# Swapping side chains on a nanobody against an NTF2 fold protein

The target is an NTF2 fold domain-containing protein from a Verrucomicrobiota bacterium.

Target sequence: MRAAFLTVLLAVFSANAQVKDPWTQPHALVPDKETAIKIAEAVLFPIYGEGRISGERPYKVTLTDGFWRVTGSLPPTLPGEVMFGGTFYITISQWDARVIEIGHEE

Starting nanobody, numbered sequentially along the chain: QVQLQESGGGLVQPGGSLRLSCAASGSISRGWILGWYRQAPGKQRELVAAISSVGVPPYADSVKGRFTISRDNAKNTVYLQMNSLKPEDTAVYYCTAYSFRTEERYWGQGTQVTVSS

Backbone model:
Amino acid sequence: MRAAFLTVLLAVFSANAQVKDPWTQPHALVPDKETAIKIAEAVLFPIYGEGRISGERPYKVTLTDGFWRVTGSLPPTLPGEVMFGGTFYITISQWDARVIEIGHEE
Amino acid sequence: QVQLQESGGGLVQPGGSLRLSCAASGSISRGWILGWYRQAPGKQRELVAAISSVGVPPYADSVKGRFTISRDNAKNTVYLQMNSLKPEDTAVYYCTAYSFRTEERYWGQGTQVTVSS
């Protein structure tokens, strides 16, 4: 019992000590536009609906001063059709993935 | 229009500290990014630090742990605290404000920081 308990504790401790958490590394959490788009959709879909947000593709994605900006595009119109409204926008910190600004223009 | 006015530059010995200030005139909304760039002679202007309304400010790798950017929204002012200064920090430091909505960027006139023995 005592030797088996010590062995189990050492194995658990050793396994945990080998895992490196990316949060302990000094690097950007949102390193590219693909990751920025995935975060943008994950946040926007529950708020505004997947159909609405994905219907505003192609997205415009820019990186400025360590901040990602993702915005939608207006859908194309048919002849004689009147288009109203705006598109989504979201700003995401490149470093910590924090949402700085989010909304949808109407 | 936004106008930016820097102050606090000067001559300092290696290991010293300086605090830069940048006062903004005009309307700066919560969605704007404020920051500092610098340009050493013969080099391209580079980002030093930027700050939004929330979250961890981005820093250039060369200044992490030594420089701290902060923002006072009531005074419409951004600060750069520069500690443990090195000769390679010698540059003209420019305050900047960027609006993602209008895609407009504004620059101050710059303030000289010289780190020399």
């Amino acid at each position: 019992m005592r030797a088996a308990f010590l062995t189990v504790l050492l194995a658990v401790f050793s396994a945990n000590a080998q895992v490196k958490d990316p949060w302990t590394q000094p690097h950007a959490l949102v390193p590219d536009k693909e990751t920025a788009i995935k975060i943008a959709e994950a946040v926007l879909f529950p708020i505004y609906g997947e159909g609405r947000i994905s219907g505003e593709r192609p997205y415009k994605v820019t990186l400025t001063d360590g901040f990602w900006r993702v915005t939608g595009s207006l859908p194309p119109t048919l002849p004689g059709e009147v288009m109203f409204g705006g598109t989504f926008y979201i700003t995401i910190s490149q470093w910590d993935a924090r949402v700085i600004e989010i909304g949808h223009e109407e | 229009q936004v106008q930016l006015q820097e102050s606090g530059g000067g001559l300092v010995q290696p290991g010293g500290s300086l605090r830069l200030s940048c006062a903004a005139s005009g309307s700066i909304s919560r969605g704007w990014i404020l920051g500092w760039y610098r340009q050493a002679p013969g080099k391209q202007r580079e980002l030093v630090a930027a700050i939004s309304s929330v979250g961890v400010p981005p820093y250039a790798d060369s200044v992490k742990g030594r420089f701290t950017i902060s923002r006072d929204n009531a005074k419409n002012t951004v600060y750069l605290q520069m500690n443990s200064l090195k000769p390679e920090d010698t540059a003209v430091y420019y305050c900047t404000a960027y609006s993602f909505r209008t895609e407009e960027r504004y620059w101050g006139q710059g303030t000289q920081v010289t780190v020399s023995s």

All structures and binding changes described here are computed predictions, and none has been checked by measurement.

1. S52L, in the nanobody's CDR2, is predicted to boost binding. The serine lies against target F67 and I100, and the leucine keeps both neighbors, while binder I33 picks up contacts with target T64 and D65. A nonpolar side chain probably suits this greasy patch better than a hydroxyl does. The variant becomes the template, the design on which further swaps are made.

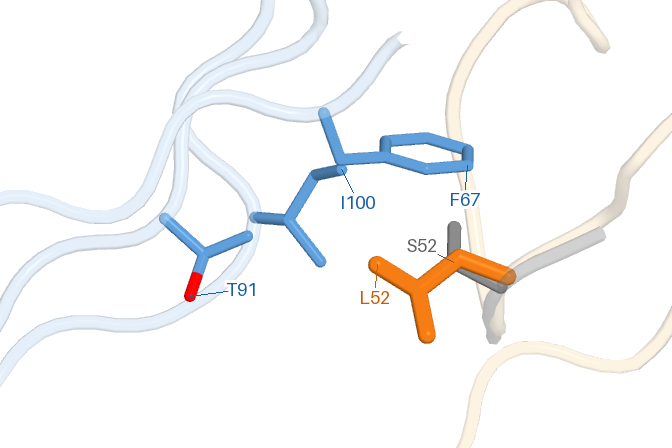
S52L beside target F67, T91 and I100, with the old side chain in gray, the new one in orange and target residues in blue. Here and below, any dashes link polar atoms that lie close in one sampled model; the description keeps to bonds found in a majority of the models.

2. With I33L+P58N, in CDR1 and CDR2, the modelled interaction gets stronger. Leucine 33 touches target T64, D65 and F67, as isoleucine did. Proline 58 rested on target G66 and F67; asparagine stays on F67 and hydrogen-bonds to the backbone of D65, which proline cannot do. The pose also shifts: binder V54 moves from target R98 and I100 to E101, and binder V56 gains I100 but loses its backbone hydrogen bond to D96. The asparagine's bond is a plausible contributor, but neither swap is tried alone. Both enter the template.

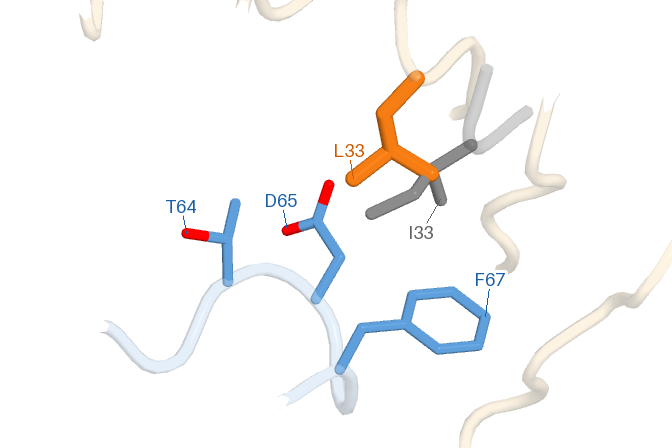
I33L with target T64, D65 and F67.

3. V56M, in CDR2, is predicted to diminish binding. Valine sits against target R98 and I100, and methionine reaches F67 as well, while binder V54 loses touch with target E101. The longer, more flexible chain may cost more to hold in place than its extra reach repays. The template keeps valine.

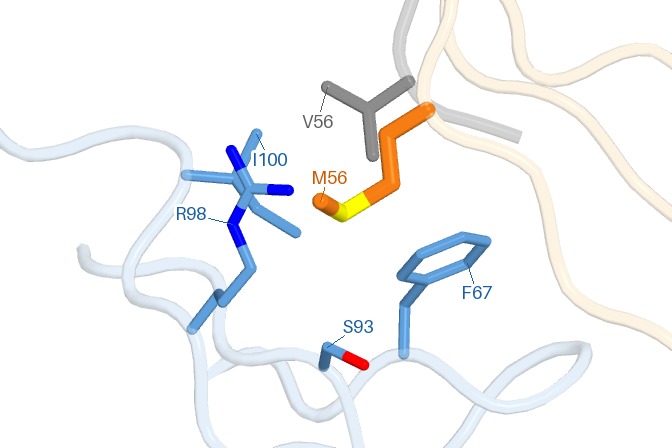
V56M among target F67, S93, R98 and I100.

4. L52W makes the modelled interaction weaker. In the current pose leucine meets target F67, T91 and I100, whereas tryptophan keeps only T91 and I100. Binder L33 loses target T64 and binder V54 loses E101, although binder F100 gains T64 and F67. The large, rigid ring seems to fit poorly and disturb its neighbors, so it is not kept.

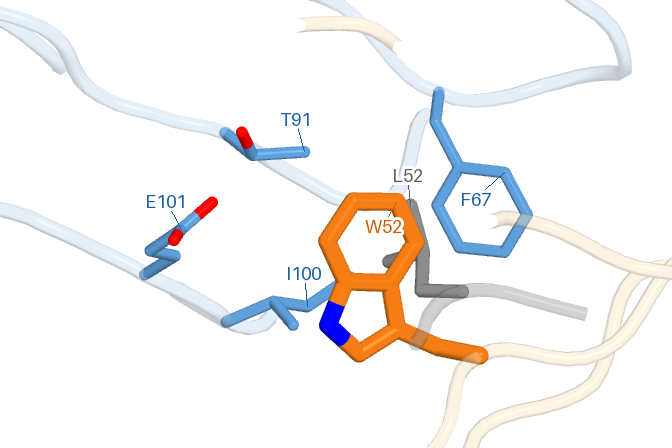
L52W with target F67, T91, I100 and E101.

5. A50D+L52T, both in CDR2, is predicted to be severely damaging. No reliable bound arrangement emerges, so only the old contacts can guide us. Alanine 50 lies directly against target D65, where an aspartate would bring negative charges together. Threonine would also change the nonpolar packing of position 52 on target F67, T91 and I100. Repulsion is a reasonable suspect, but the effects cannot be separated, and both swaps are dropped.

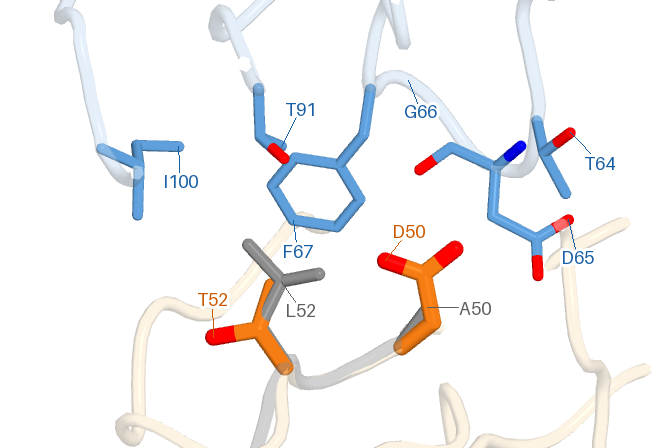
A50D+L52T laid onto the earlier design's pose, with target T64, D65, G66, F67, T91 and I100.

6. E103P, in CDR3, is predicted to be tolerated, with binding about unchanged. The glutamate forms a salt bridge with target K60, and proline makes no lasting contact with the target. That ion pair apparently adds little, perhaps because water solvates the separated charges nearly as well. With nothing gained, the template keeps E103.

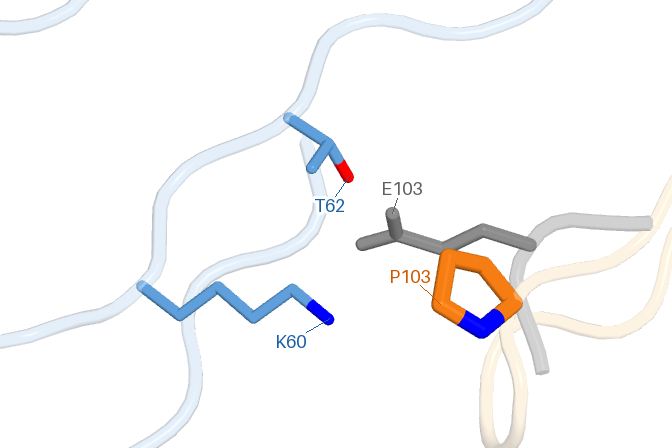
E103P near target K60 and T62.

7. After F100Y, also in CDR3, the modelled interaction stays about the same. Both rings lie against target R69, whose flat guanidinium group and long stem make a good surface for an aromatic side chain. The added hydroxyl finds no evident partner, and phenylalanine stays.

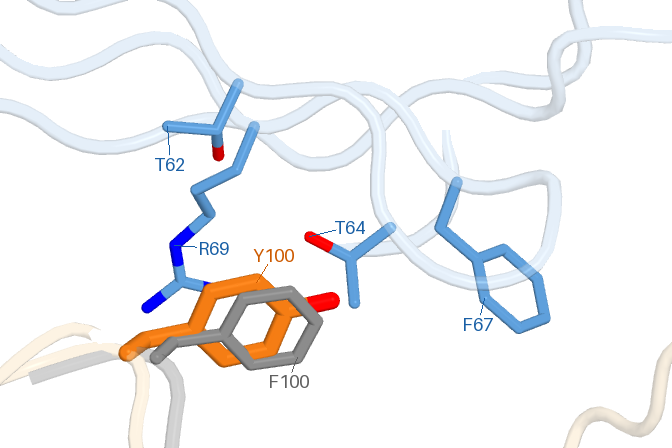
F100Y with target T62, T64, F67 and R69.

8. A50H+E103Q, in CDR2 and CDR3, is predicted to diminish binding sharply. The variant has no dependable pose. Histidine replaces a small side chain pressed against target D65, and glutamine removes the charge that paired with target K60. Since round 6 gave up that salt bridge at little cost, crowding at position 50 is the likelier cause, though this remains an inference. The template is unchanged.

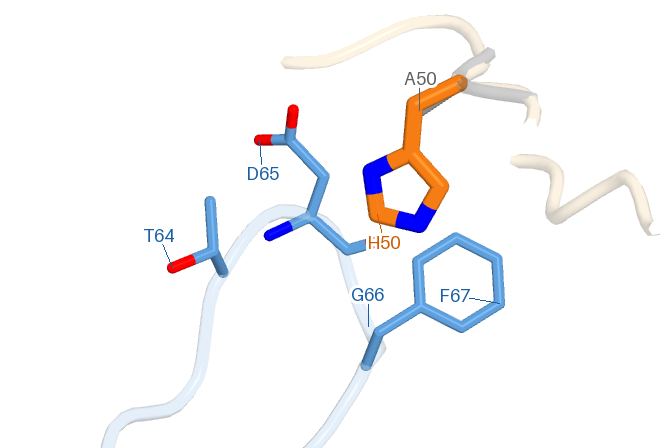
A50H laid onto the earlier design's pose, with target T64, D65, G66 and F67.

9. L52A is predicted to be advantageous. Of the leucine's partners, target F67, T91 and I100, alanine retains only F67. Neighbors take up the others: binder V54 now meets target I100, and binder F100 meets T91. Meanwhile binder L33 loses target T64 and D65, and V54 leaves E101. A small nonpolar group may let the surrounding loops settle more comfortably. This need not contradict round 1, where leucine replaced a polar residue before the pose had shifted. A52 joins the template.

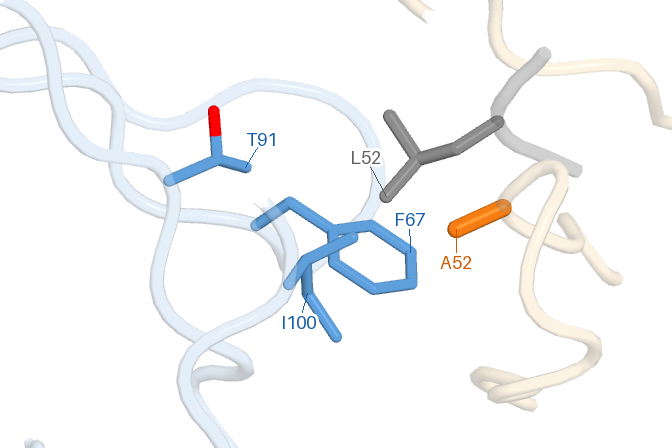
L52A facing target F67, T91 and I100.

10. The modelled interaction gets much weaker with Y98E, in CDR3. Tyrosine rests on target T64, and the glutamate variant cannot be placed on the target with any certainty. The swap removes a broad ring and brings a negative charge to the residue next to acidic target D65; either could hurt. Tyrosine stays.

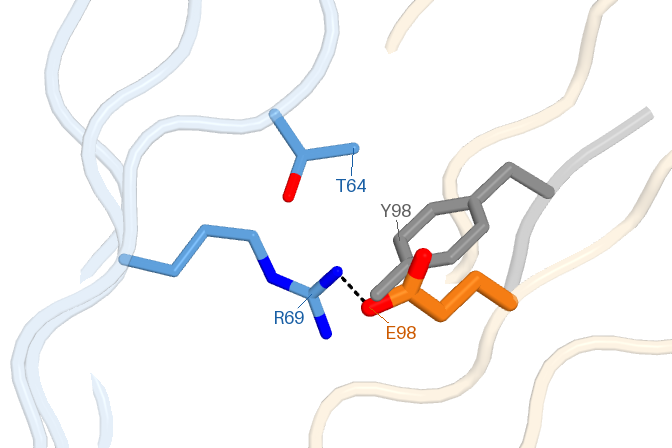
Y98E with target T64 and R69.

11. Y98E+R105Y, both in CDR3, is predicted to be highly damaging. Again no trustworthy pose is found. Besides taking the ring off target T64, this pair removes the arginine that forms a salt bridge with target D65. Y98E alone already carries a large penalty, so we learn only that R105Y does not rescue it. Neither swap is kept.

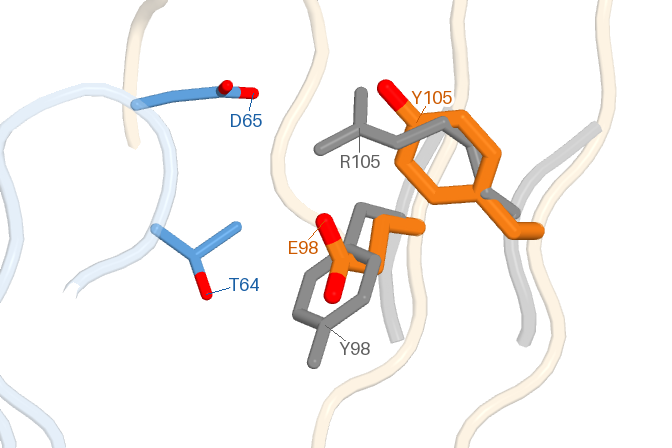
Y98E+R105Y laid onto the earlier design's pose, with target T64 and D65.

12. G31R+Y98S, in CDR1 and CDR3, is predicted to diminish binding. Glycine 31 only grazes target E101, while arginine forms a salt bridge with it, and binder L33 regains target T64 and D65. Serine 98, however, does not keep the tyrosine's hold on T64. The lost ring may outweigh the new ion pair, but G31R is not tried alone and its own effect is unknown. The template stands.

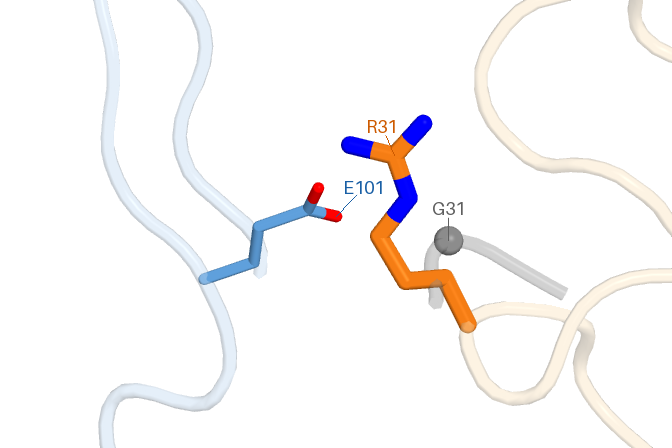
G31R beside target E101.

13. With V56D+R105H, in CDR2 and CDR3, the modelled interaction becomes far weaker. Aspartate 56 gives up the valine's packing on target R98 and I100. It makes a backbone hydrogen bond to target D96, but sits close to that residue's like charge. Histidine 105 offers target D65 a hydrogen bond in place of a salt bridge. Elsewhere, binder N58 loses target F67, while binder A52, V54 and Y98 gain contacts with target I100, R98 and T64, respectively. Both swaps plausibly worsen the electrostatics, and both are discarded.

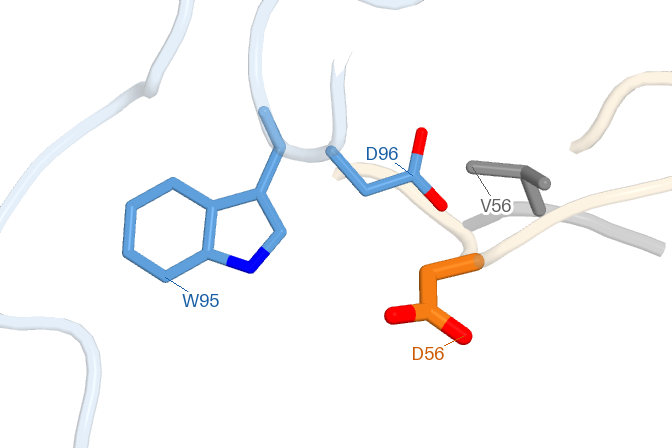
V56D with target W95 and D96, the old binder laid onto the new pose.

14. Y98R is predicted to be damaging. The binder's new arginine still touches target T64, as tyrosine did, and binder L33 gains target D65, so the contacts alone do not explain the decline. Together with the glutamate and serine variants, it suggests that a rigid aromatic face covers T64 better than a charged or small polar side chain. Y98 remains.

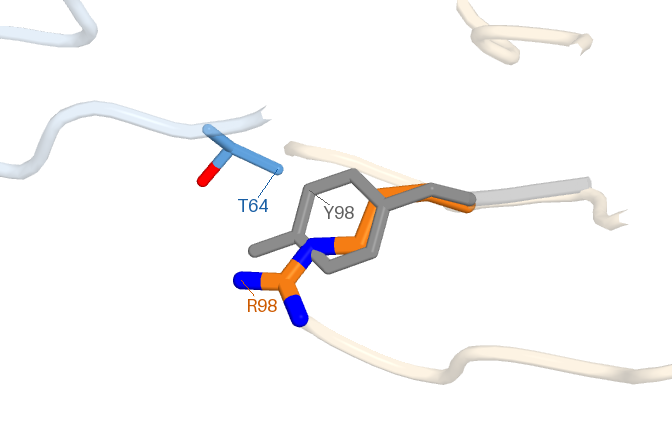
Y98R against target T64.

15. F100L leaves predicted binding essentially level. Phenylalanine now touches target R69 and T91; leucine keeps R69 and lets go of T91, while binder L33 gains target T64. A sizeable uncharged side chain seems sufficient here, aromatic or not. The template retains phenylalanine.

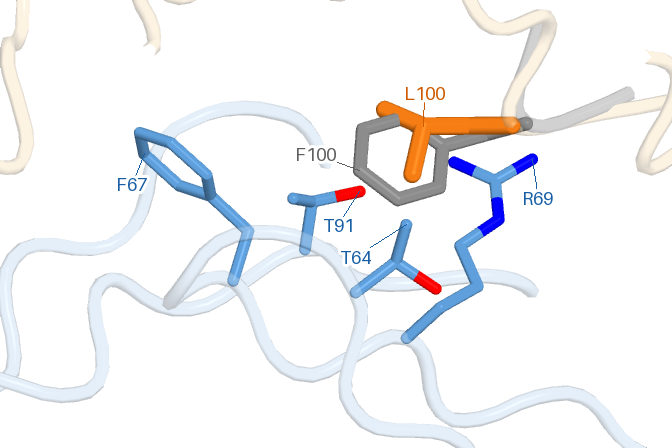
F100L with target T64, F67, R69 and T91.

16. F100E is predicted to diminish binding greatly. Glutamate preserves the ring's contacts with target R69 and T91, adding a salt bridge to the former and a hydrogen bond to the latter. Binder R30 and L33 also gain target E101 and T64, respectively. However, the carboxylate lies near the like charge of target E101. Repulsion and the cost of stripping water from a charge probably outweigh the new bonds, so the swap is not adopted.

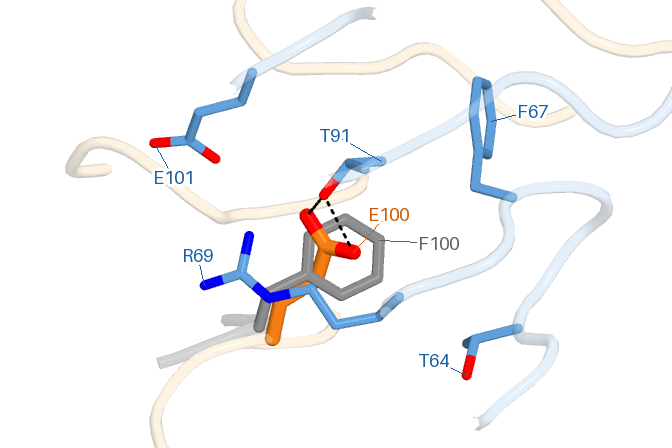
F100E among target T64, F67, R69, T91 and E101.

The best design is the template from round 9, which differs from the start by I33L+S52A+P58N. It is predicted to bind far more strongly than the starting nanobody, and its interface is modelled with confidence.

Final sequence: QVQLQESGGGLVQPGGSLRLSCAASGSISRGWLLGWYRQAPGKQRELVAAIASVGVPNYADSVKGRFTISRDNAKNTVYLQMNSLKPEDTAVYYCTAYSFRTEERYWGQGTQVTVSS

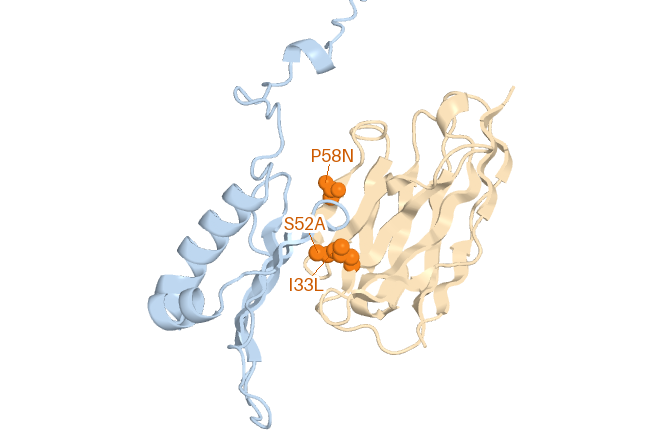
The whole final complex, with the target in pale blue, the binder in pale orange and the side chains that differ from the start as orange spheres.

The predictions favor a binder that surrounds the target's D65 loop and covers the neighboring strands with nonpolar side chains. Target D65 takes a hydrogen bond from binder Y37, a salt bridge from R105 and a hydrogen bond to its backbone from N58, with L47 and A50 packed against it. The framework residues Y37 and L47 were never varied, and positions 50, 58 and 105 changed only in pairs, so their individual worth is uncertain.

On target F67 and I100, the models favor compact hydrophobic residues: binder L33 and A52 on the former, V54 and V56 on the latter. Tyrosine is preferred at binder position 98, over target T64. Position 100, against target R69, accepts phenylalanine, tyrosine or leucine, and the salt bridge from binder E103 to target K60 appears dispensable.

The predictions argue against tryptophan at binder position 52, methionine at 56 and probably added bulk at 50. They also disfavor new acidic residues near target D65, D96 and E101: every variant with an acid at binder position 50, 56, 98 or 100 is predicted to bind much more weakly, even when it gains a salt bridge.